# Reading a minibinder interface on a barstar domain protein

A tyrosine on a strand near the target's C-terminus is the landmark of this site, offering a binder both an aromatic ring and a backbone to pair with. The target is a barstar (barnase inhibitor) domain-containing protein from Planctomycetota.

Target sequence: MLIRIDARRLTDAAGLHATLSEVLGFPAGYGKNLDALVDCLTHLDDPKAGMTKVHVLPGQVALLVIDHLTGKSAKEAAQVTALLDAVAFVNWRRLEKGQPPVLAVAYDHG

Starting 70-residue minibinder: MSVTFDEVAEEILEELEKNGSVNENVIVEKLKDLKELLIEPVGEYDVIITAKLKDGKEFEFKLTGFKFVQ

Co-folded model of the target and the binder:
């Protein structure tokens, strides 16, 4: 499953959270912080949690494809780093519980 | 027609989901425009995969929380 994220929107934390909320369907009242992001992403394989509208099946991986990445903006780099940190934390917590990872990141330079 | 990002990504995901790892030779055999697939462990739980096409294009995949068993 490929999920495209437009790096042109990754200019600040508000842009990061709005983009992820739109592509993954986060719930009303989403907290727009990294802890909330981690919580939503942790439940990608659990539709009953109601944390996302987009789900993966057991053993599936959602590939977050960062599109339009310039590599020339510190603001862009900060948000990409925050996203990578959230993805790493989600997969690591699952590994600790003996669960398979659910996320990967790729860069499509166009 | 050349291999697209989406085609490379789907083959990598298929291998990863099926086998828990990625075998360079399997993917290079499936994708005629793929010159090589570089798999580089970074620390204990991170892998960077660089797909290099015969025309010089490169795509980068960051797998975090994945422990390859090869």
């Amino acid at each position: 499953m490929l999920i495209r994220i437009d790096a042109r929107r990754l200019t600040d934390a508000a842009g990061l959270h709005a983009t992820l909320s739109e592509v993954l369907g986060f719930p009303a009242g989403y907290g727009k912080n990294l802890d909330a992001l981690v919580d939503c992403l942790t439940h990608l394989d659990d539709p009953k949690a109601g944390m996302t509208k987009v789900h993966v099946l057991p053993g599936q991986v959602a590939l977050l494809v960062i599109d339009h990445l310039t590599g020339k903006s510190a603001k862009e780099a900060a948000q990409v780093t925050a996203l990578l940190d959230a993805v790493a934390f989600v997969n690591w917590r699952r590994l600790e519980k003996g669960q398979p990872p659910v996320l990967a990141v790729a860069y499509d330079h166009g | 027609m050349s291999v697209t990002f989406d085609e490379v990504a789907e083959e990598i995901l298929e291998e990863l989901e099926k086998n828990g790892s990625v075998n360079e030779n399997v993917i290079v055999e499936k994708l005629k425009d793929l010159k090589e697939l570089l798999i580089e462990p970074v620390g204990e739980y991170d892998v960077i995969i660089t797909a290099k096409l015969k025309d010089g294009k490169e795509f980068e995949f960051k797998l975090t929380g994945f422990k390859f068993v090869q």

All structures and binding outcomes here are computed, and none comes from an experiment.

At the start, the binder's fourth strand pairs with target Val105 and Tyr107, while its first helix lies across target Leu2, Val61, Leu63 and Val65. Each variant is compared with the parent sequence, meaning the best design so far. Residues belong to the binder unless marked as the target's.

## Variant 1

With Ala9→Leu and Glu17→His, predicted binding is far worse. In the parent, Ala9 rests against target Leu2, and Glu17 hydrogen-bonds to the backbone of target Val61. The variant has no reliable docking arrangement, so crowding by the larger leucine is only a guess.

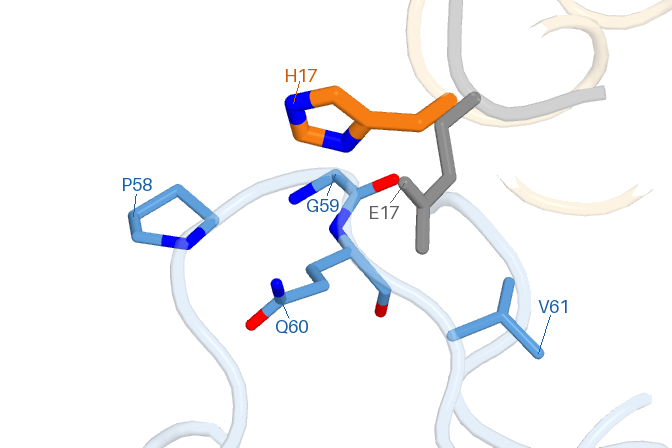
Glu17→His near target Pro58, Gly59, Gln60 and Val61, with the old side chain gray, the new one orange and target residues blue. The close-ups each come from a single predicted structure, whose polar contacts are dashed; the text goes by what most predictions agree on, which may be fewer bonds.

## Variant 2

Phe5→Arg, Ala9→His and Glu17→Ser make the binder much less potent in the prediction. All three alter the helix's contact face, where Phe5 lies against target Val65, Ala106 and Asp108. Polar groups may suit this largely greasy surface poorly, but no dependable complex emerges to inspect.

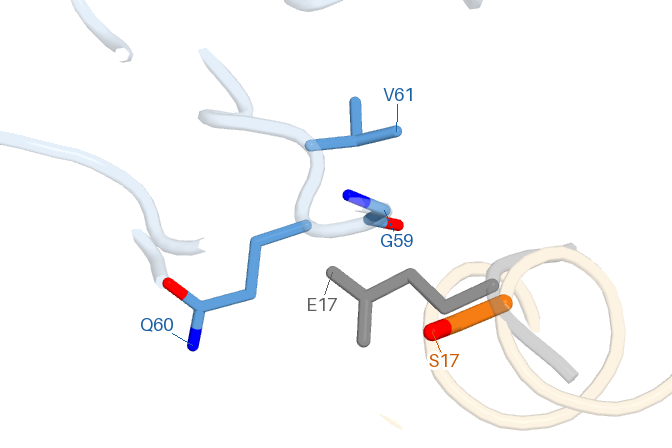
Glu17→Ser, overlaid on the parent's pose, near target Gly59, Gln60 and Val61.

## Variant 3

With Phe66→Asp, the binder is expected to underperform the parent. The loop phenylalanine sits among target Val61, Pro101, Leu103 and Ala104, whereas aspartate holds no lasting contact. Phe61 also loses target Leu63. A small, charged group is probably a poor replacement for a ring in this hydrophobic patch.

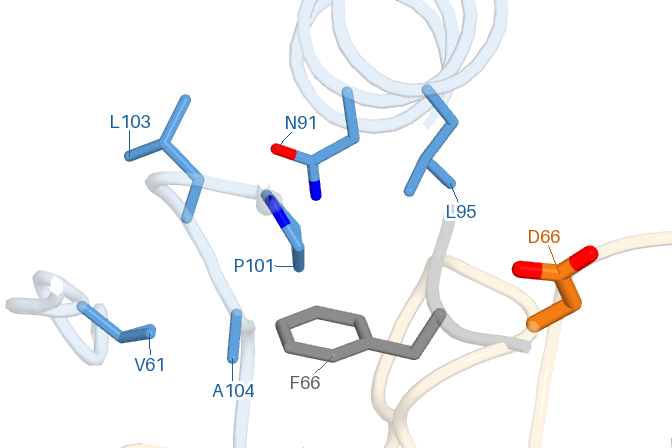
Phe66→Asp with target Val61, Pro101, Leu103 and Ala104.

## Variant 4

Modelled binding drops steeply with Phe5→Tyr, Leu13→Glu and Glu60→Ser, and the binder cannot be placed with confidence. Leu13 normally covers target Val61 and Leu63, so a charge there is a reasonable suspect. The changes facing target Val65 and Tyr107 could also contribute.

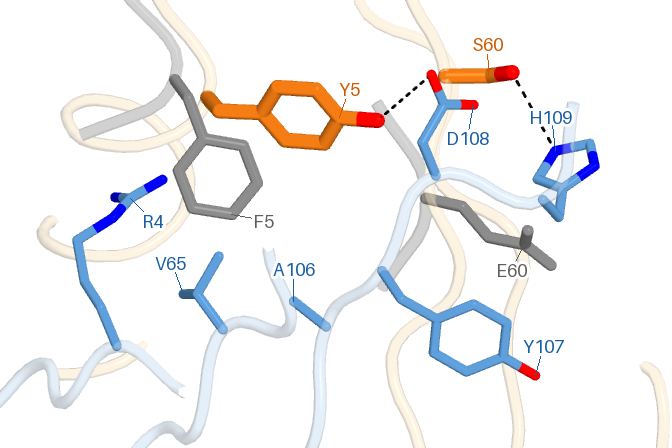
Phe5→Tyr and Glu60→Ser near target Val65, Ala106, Tyr107 and Asp108.

## Variant 5

Thr50→Ile with Lys57→Arg gives a gain in predicted affinity. On the fourth strand, Arg57 reaches the target's terminal Gly110, where lysine had no stable contact. Position 50, on the third strand, stays off the interface, though isoleucine may support the sheet. Either could be responsible, and both enter the parent sequence.

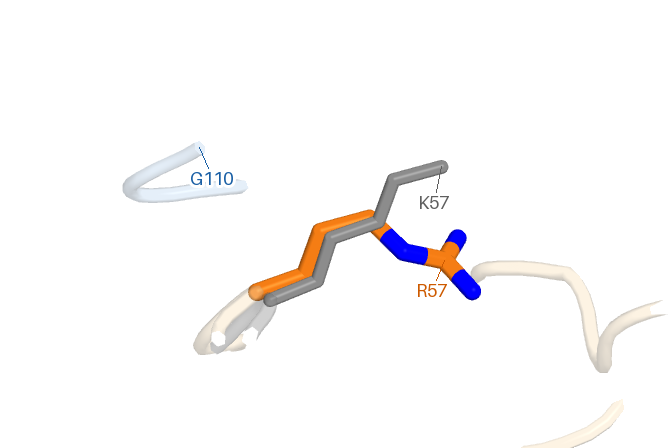
Lys57→Arg beside target Gly110.

## Variant 6

For Glu17→Lys, the prediction is weaker binding. Glutamate lies against target Gln60 and Val61 and hydrogen-bonds to the latter's backbone, while lysine only grazes target Gly59. Losing that hold on the helix plausibly explains the drop, although Arg57 also leaves target Gly110.

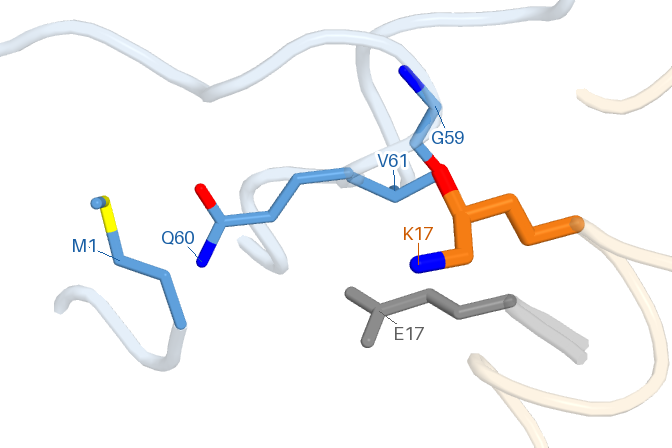
Glu17→Lys near target Met1, Gly59, Gln60 and Val61.

## Variant 7

With Phe59→Trp, Thr64→Gln and Phe66→Asn, computed binding is worse. Trp59 only brushes target Asp108, and Asn66 keeps target Pro101 but loses target Val61. Gln64 retains the hydrogen bond to target Asn91, which uses the binder's backbone. Thinner packing at 59 and 66 may be the cost.

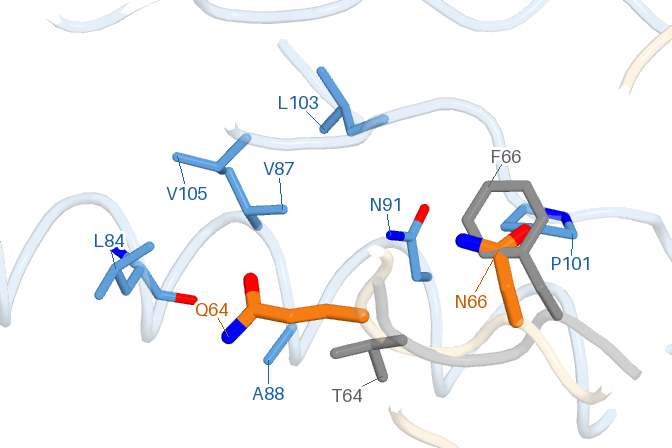
Thr64→Gln and Phe66→Asn near target Ala88, Asn91 and Pro101.

## Variant 8

Asp6→Glu, Glu17→Lys and Lys62→Val raise the binder's predicted potency. Glu6 keeps the salt bridge to target Arg4. Val62 gives up packing against target Leu84 and Tyr107 but preserves the backbone pairing with target Val105.

Lys17 is unfavorable alone, so the gain presumably comes from the other changes, perhaps through valine's preference for strands or glutamate's longer reach. All three are carried forward.

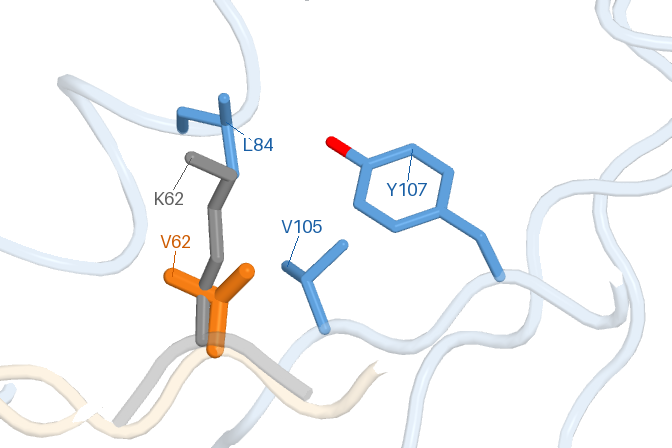
Lys62→Val with target Leu84, Val105 and Tyr107.

## Variant 9

With Lys35→Asp, the binder is predicted to outbind the parent. Neither side chain at this second-strand position engages the target, so the effect seems indirect. Elsewhere, Leu13 regains target Leu63, Leu16 meets target Val61, and Arg57 forms a salt bridge with target Asp108, while Phe5 and Phe66 shed some packing. Asp35 joins the parent sequence.

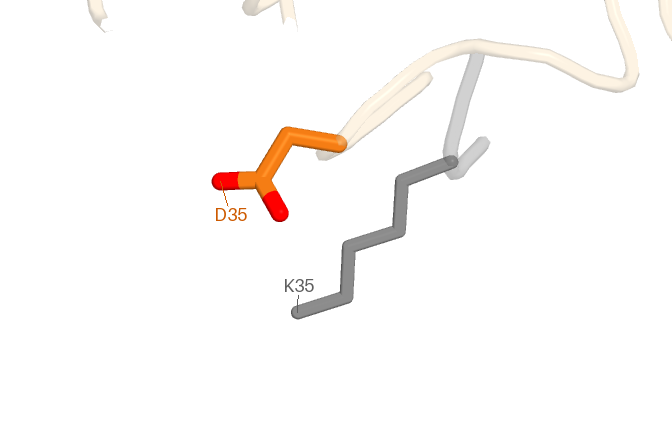
Lys35→Asp, with no target residue close enough to draw.

## Variant 10

Computed binding goes down with Glu11→Leu. This helix position has no stable target contact before or after, yet Leu16 leaves target Val61 and Arg57 loses its salt bridge. Replacing a charge with a greasy group may subtly shift the helix.

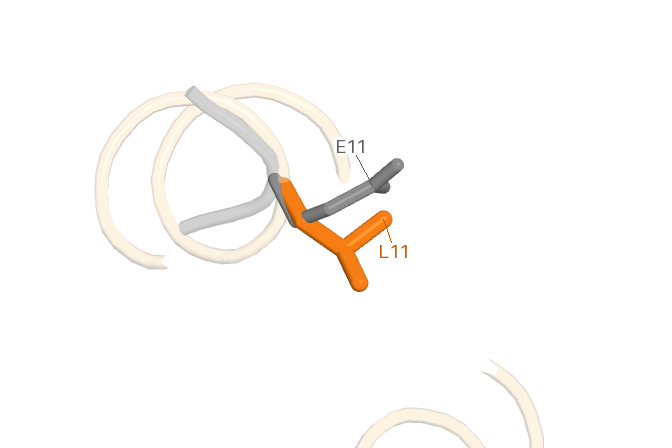
Glu11→Leu, with no target residue nearby.

## Variant 11

Glu11→Leu, Lys32→Glu and Ile48→Ser bring a large loss in predicted affinity. None contacts the target, but Ala9 loses target Leu2, and Leu13 and Leu16 both lose target Val61. Serine in the third strand may remove hydrophobic support from the binder's fold, though its effect is not isolated.

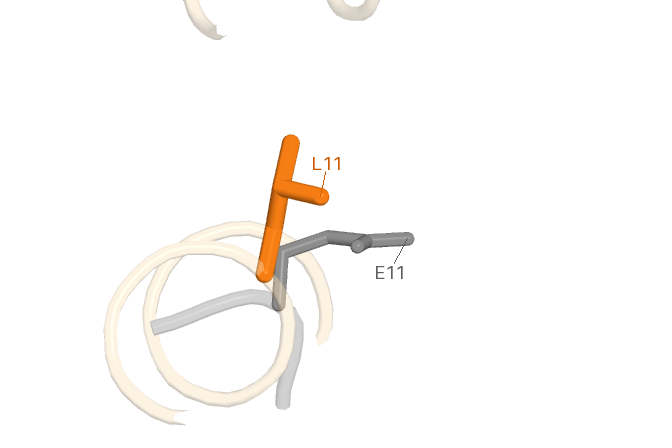
Glu11→Leu in this variant, with no target residue in range.

## Variant 12

For Ile39→Tyr, Pro41→Val and Phe68→Leu, the prediction is much weaker binding. These positions on the second and fifth strands stay off the target. Leu16 parts from target Val61 and Arg57 loses its bridge to target Asp108, but that hardly explains so large a drop.

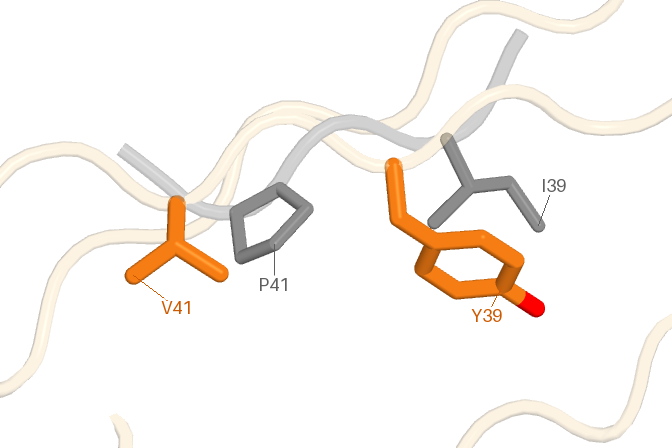
Ile39→Tyr and Pro41→Val, with no target residue nearby.

## Variant 13

With Thr4→Ser and Ile39→Tyr, modelled binding is far worse. Neither loop position 4 nor strand position 39 engages the target, and the same Leu16 and Arg57 contacts disappear. Tyr39 is common to this variant and the previous one, hinting that its bulk disturbs the fold, but neither isolates it.

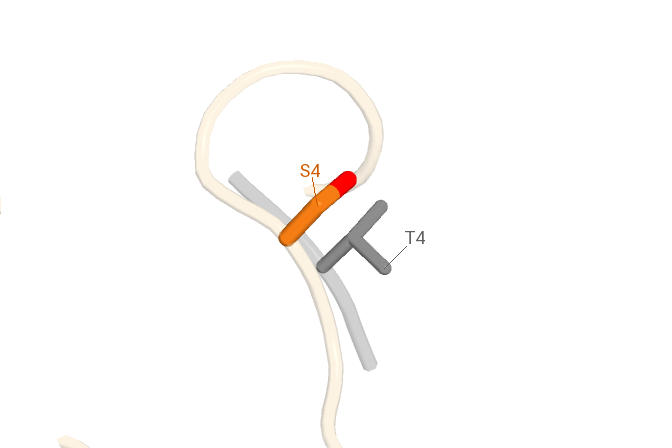
Thr4→Ser, with no target residue close enough to show.

## Variant 14

Arg57→Asp, Phe59→Tyr and Glu60→Asp sharply reduce expected potency. Asp57 loses both the salt bridge to target Asp108 and the contact with target Gly110, and Tyr59 only skims the target's strand. Asp60 keeps the contacts glutamate made. Charge reversal near an acidic target residue is a likely contributor.

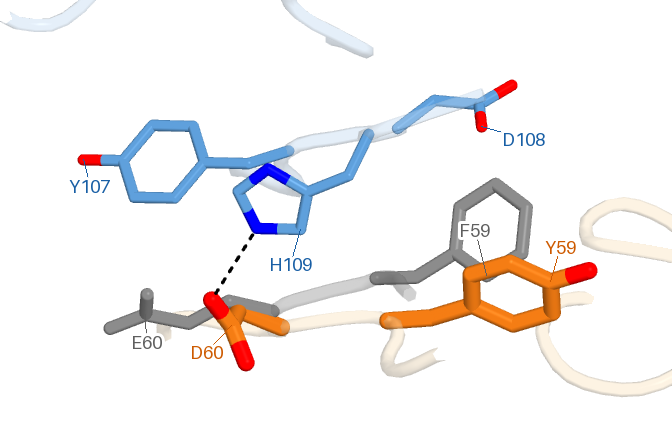
Glu60→Asp and Phe59→Tyr along target Tyr107, Asp108 and His109.

## Variant 15

With Glu6→Lys, Ser21→Ile and Phe66→Ile, the binder is predicted to fall far short of the parent. Lys6 touches target Leu2 but cannot form a salt bridge with target Arg4. Ile66 keeps target Pro101 and loses target Val61, suggesting that size matters here as well as hydrophobicity. Position 21 stays off the interface.

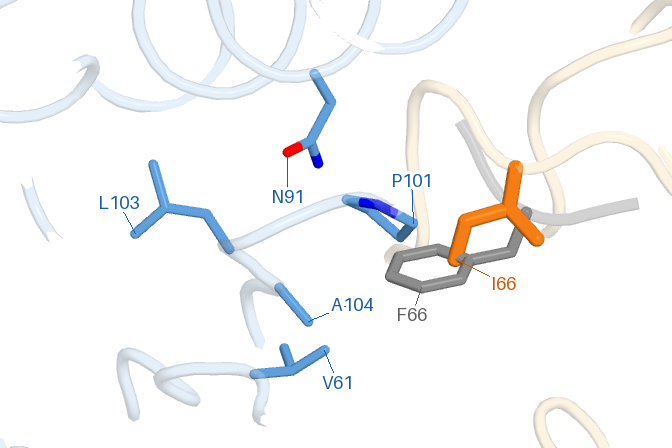
Phe66→Ile near target Val61, Pro101, Leu103 and Ala104.

## Variant 16

Predicted binding falls steeply with Pro41→Val alone. This second-strand position has no lasting target contact, yet Ala9 and Leu16 lose their packing and Arg57 its salt bridge. Proline restricts the backbone and may hold a shape the interface depends on. This change could also account for much of variant 12's loss.

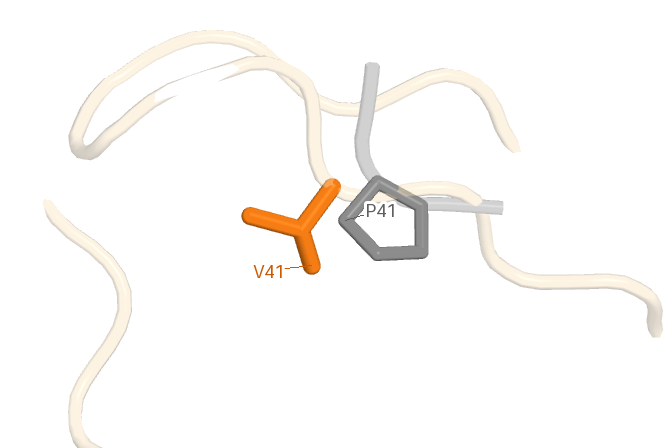
Pro41→Val, with no target residue in range.

## Variant 17

Phe5→Val, Glu58→Lys and Gly65→Leu give a loss in computed affinity. The smaller Val5 keeps target Val65 but loses target Leu2, and Lys58 loses its backbone bond to target Gly110. Leu65 adds loop packing against target Ala88, Asn91 and Trp92. That apparently fails to offset the losses, which include the Glu6 salt bridge.

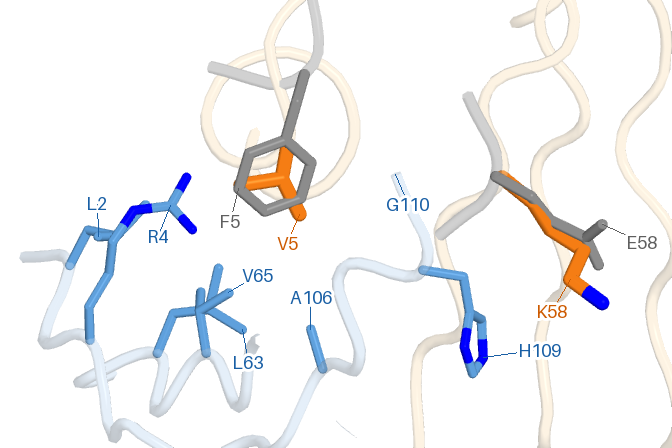
Glu58→Lys and Phe5→Val near target Leu2, Val65, His109 and Gly110.

## Variant 18

For Glu58→Met, Glu60→Ser and Phe61→Ile, the predicted result is far worse. The strand's backbone hydrogen bonds survive, but Ser60 no longer lies against the side of target Tyr107, and Ile61 makes only glancing contact with target Leu63 and Ala106. Strand pairing seems to need side-chain packing behind it.

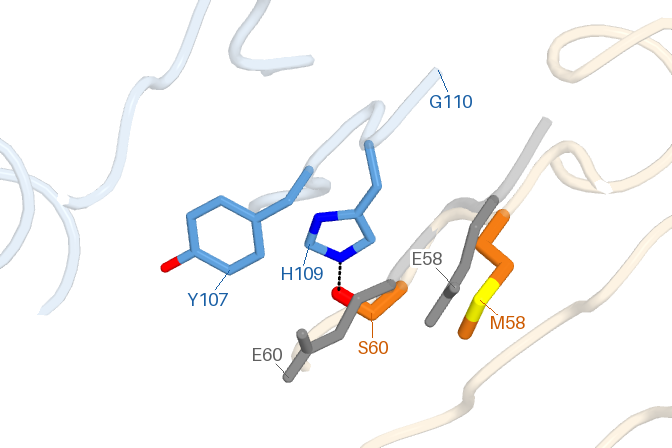
Glu58→Met and Glu60→Ser beside target Tyr107, His109 and Gly110.

## Variant 19

With Glu6→Asp, Lys17→Asn and Leu37→Ile, expected binding is worse. Asp6 keeps the bridge to target Arg4, Asn17 restores a hydrogen bond to the backbone of target Val61, and position 37 stays off the target. Glu58 loses its backbone bond to target Gly110, but the contacts offer no clear explanation.

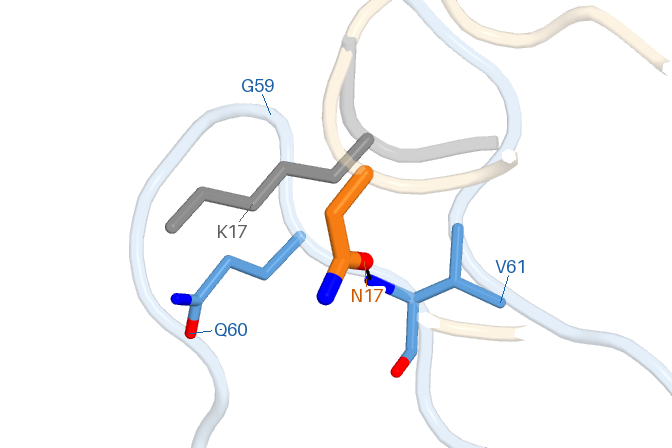
Lys17→Asn near target Gly59, Gln60 and Val61.

## What this target wants from a binder

The best design is variant 9, predicted to bind far better than the start, with a confidently modelled interface. It carries Asp6→Glu, Glu17→Lys, Lys35→Asp, Thr50→Ile, Lys57→Arg and Lys62→Val.

Final sequence: MSVTFEEVAEEILEELKKNGSVNENVIVEKLKDLDELLIEPVGEYDVIIIAKLKDGREFEFVLTGFKFVQ

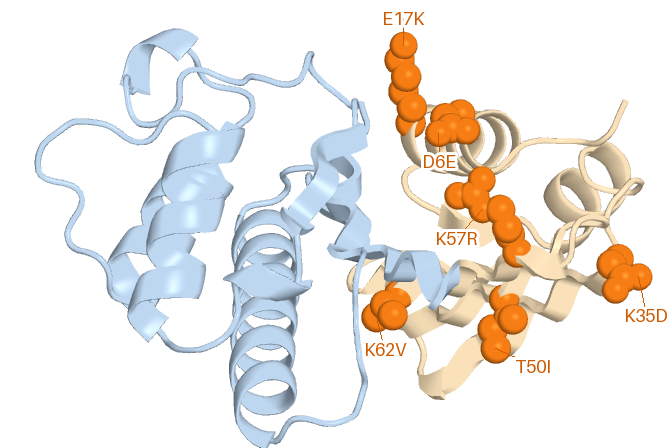
The final complex, with the target pale blue, the binder pale orange and side chains that differ from the start as orange spheres.

The predictions favor a strand whose positions 58, 60 and 62 pair with the backbone of target Val105, Tyr107, His109 and Gly110. It appears to need substantial side chains too, such as Glu60 against target Tyr107 and Phe61 over target Leu63 and Ala106.

Beside it, they favor a hydrophobic helix face of Phe5, a small Ala9, Leu13 and Leu16, with an aromatic Phe66 spanning target Val61 and Pro101. Complementary charges complete the site: an acid at 6 for target Arg4, and arginine at 57 for target Asp108.

Variants that reverse those charges, shrink the aromatic residues or put polar groups on the hydrophobic face all fare worse in the predictions, though mostly with several changes at once. Away from the interface, the predictions favor keeping Glu11, Asp35, Pro41 and, less certainly, Ile39 and Ile48, so a position without target contacts is not necessarily free to change.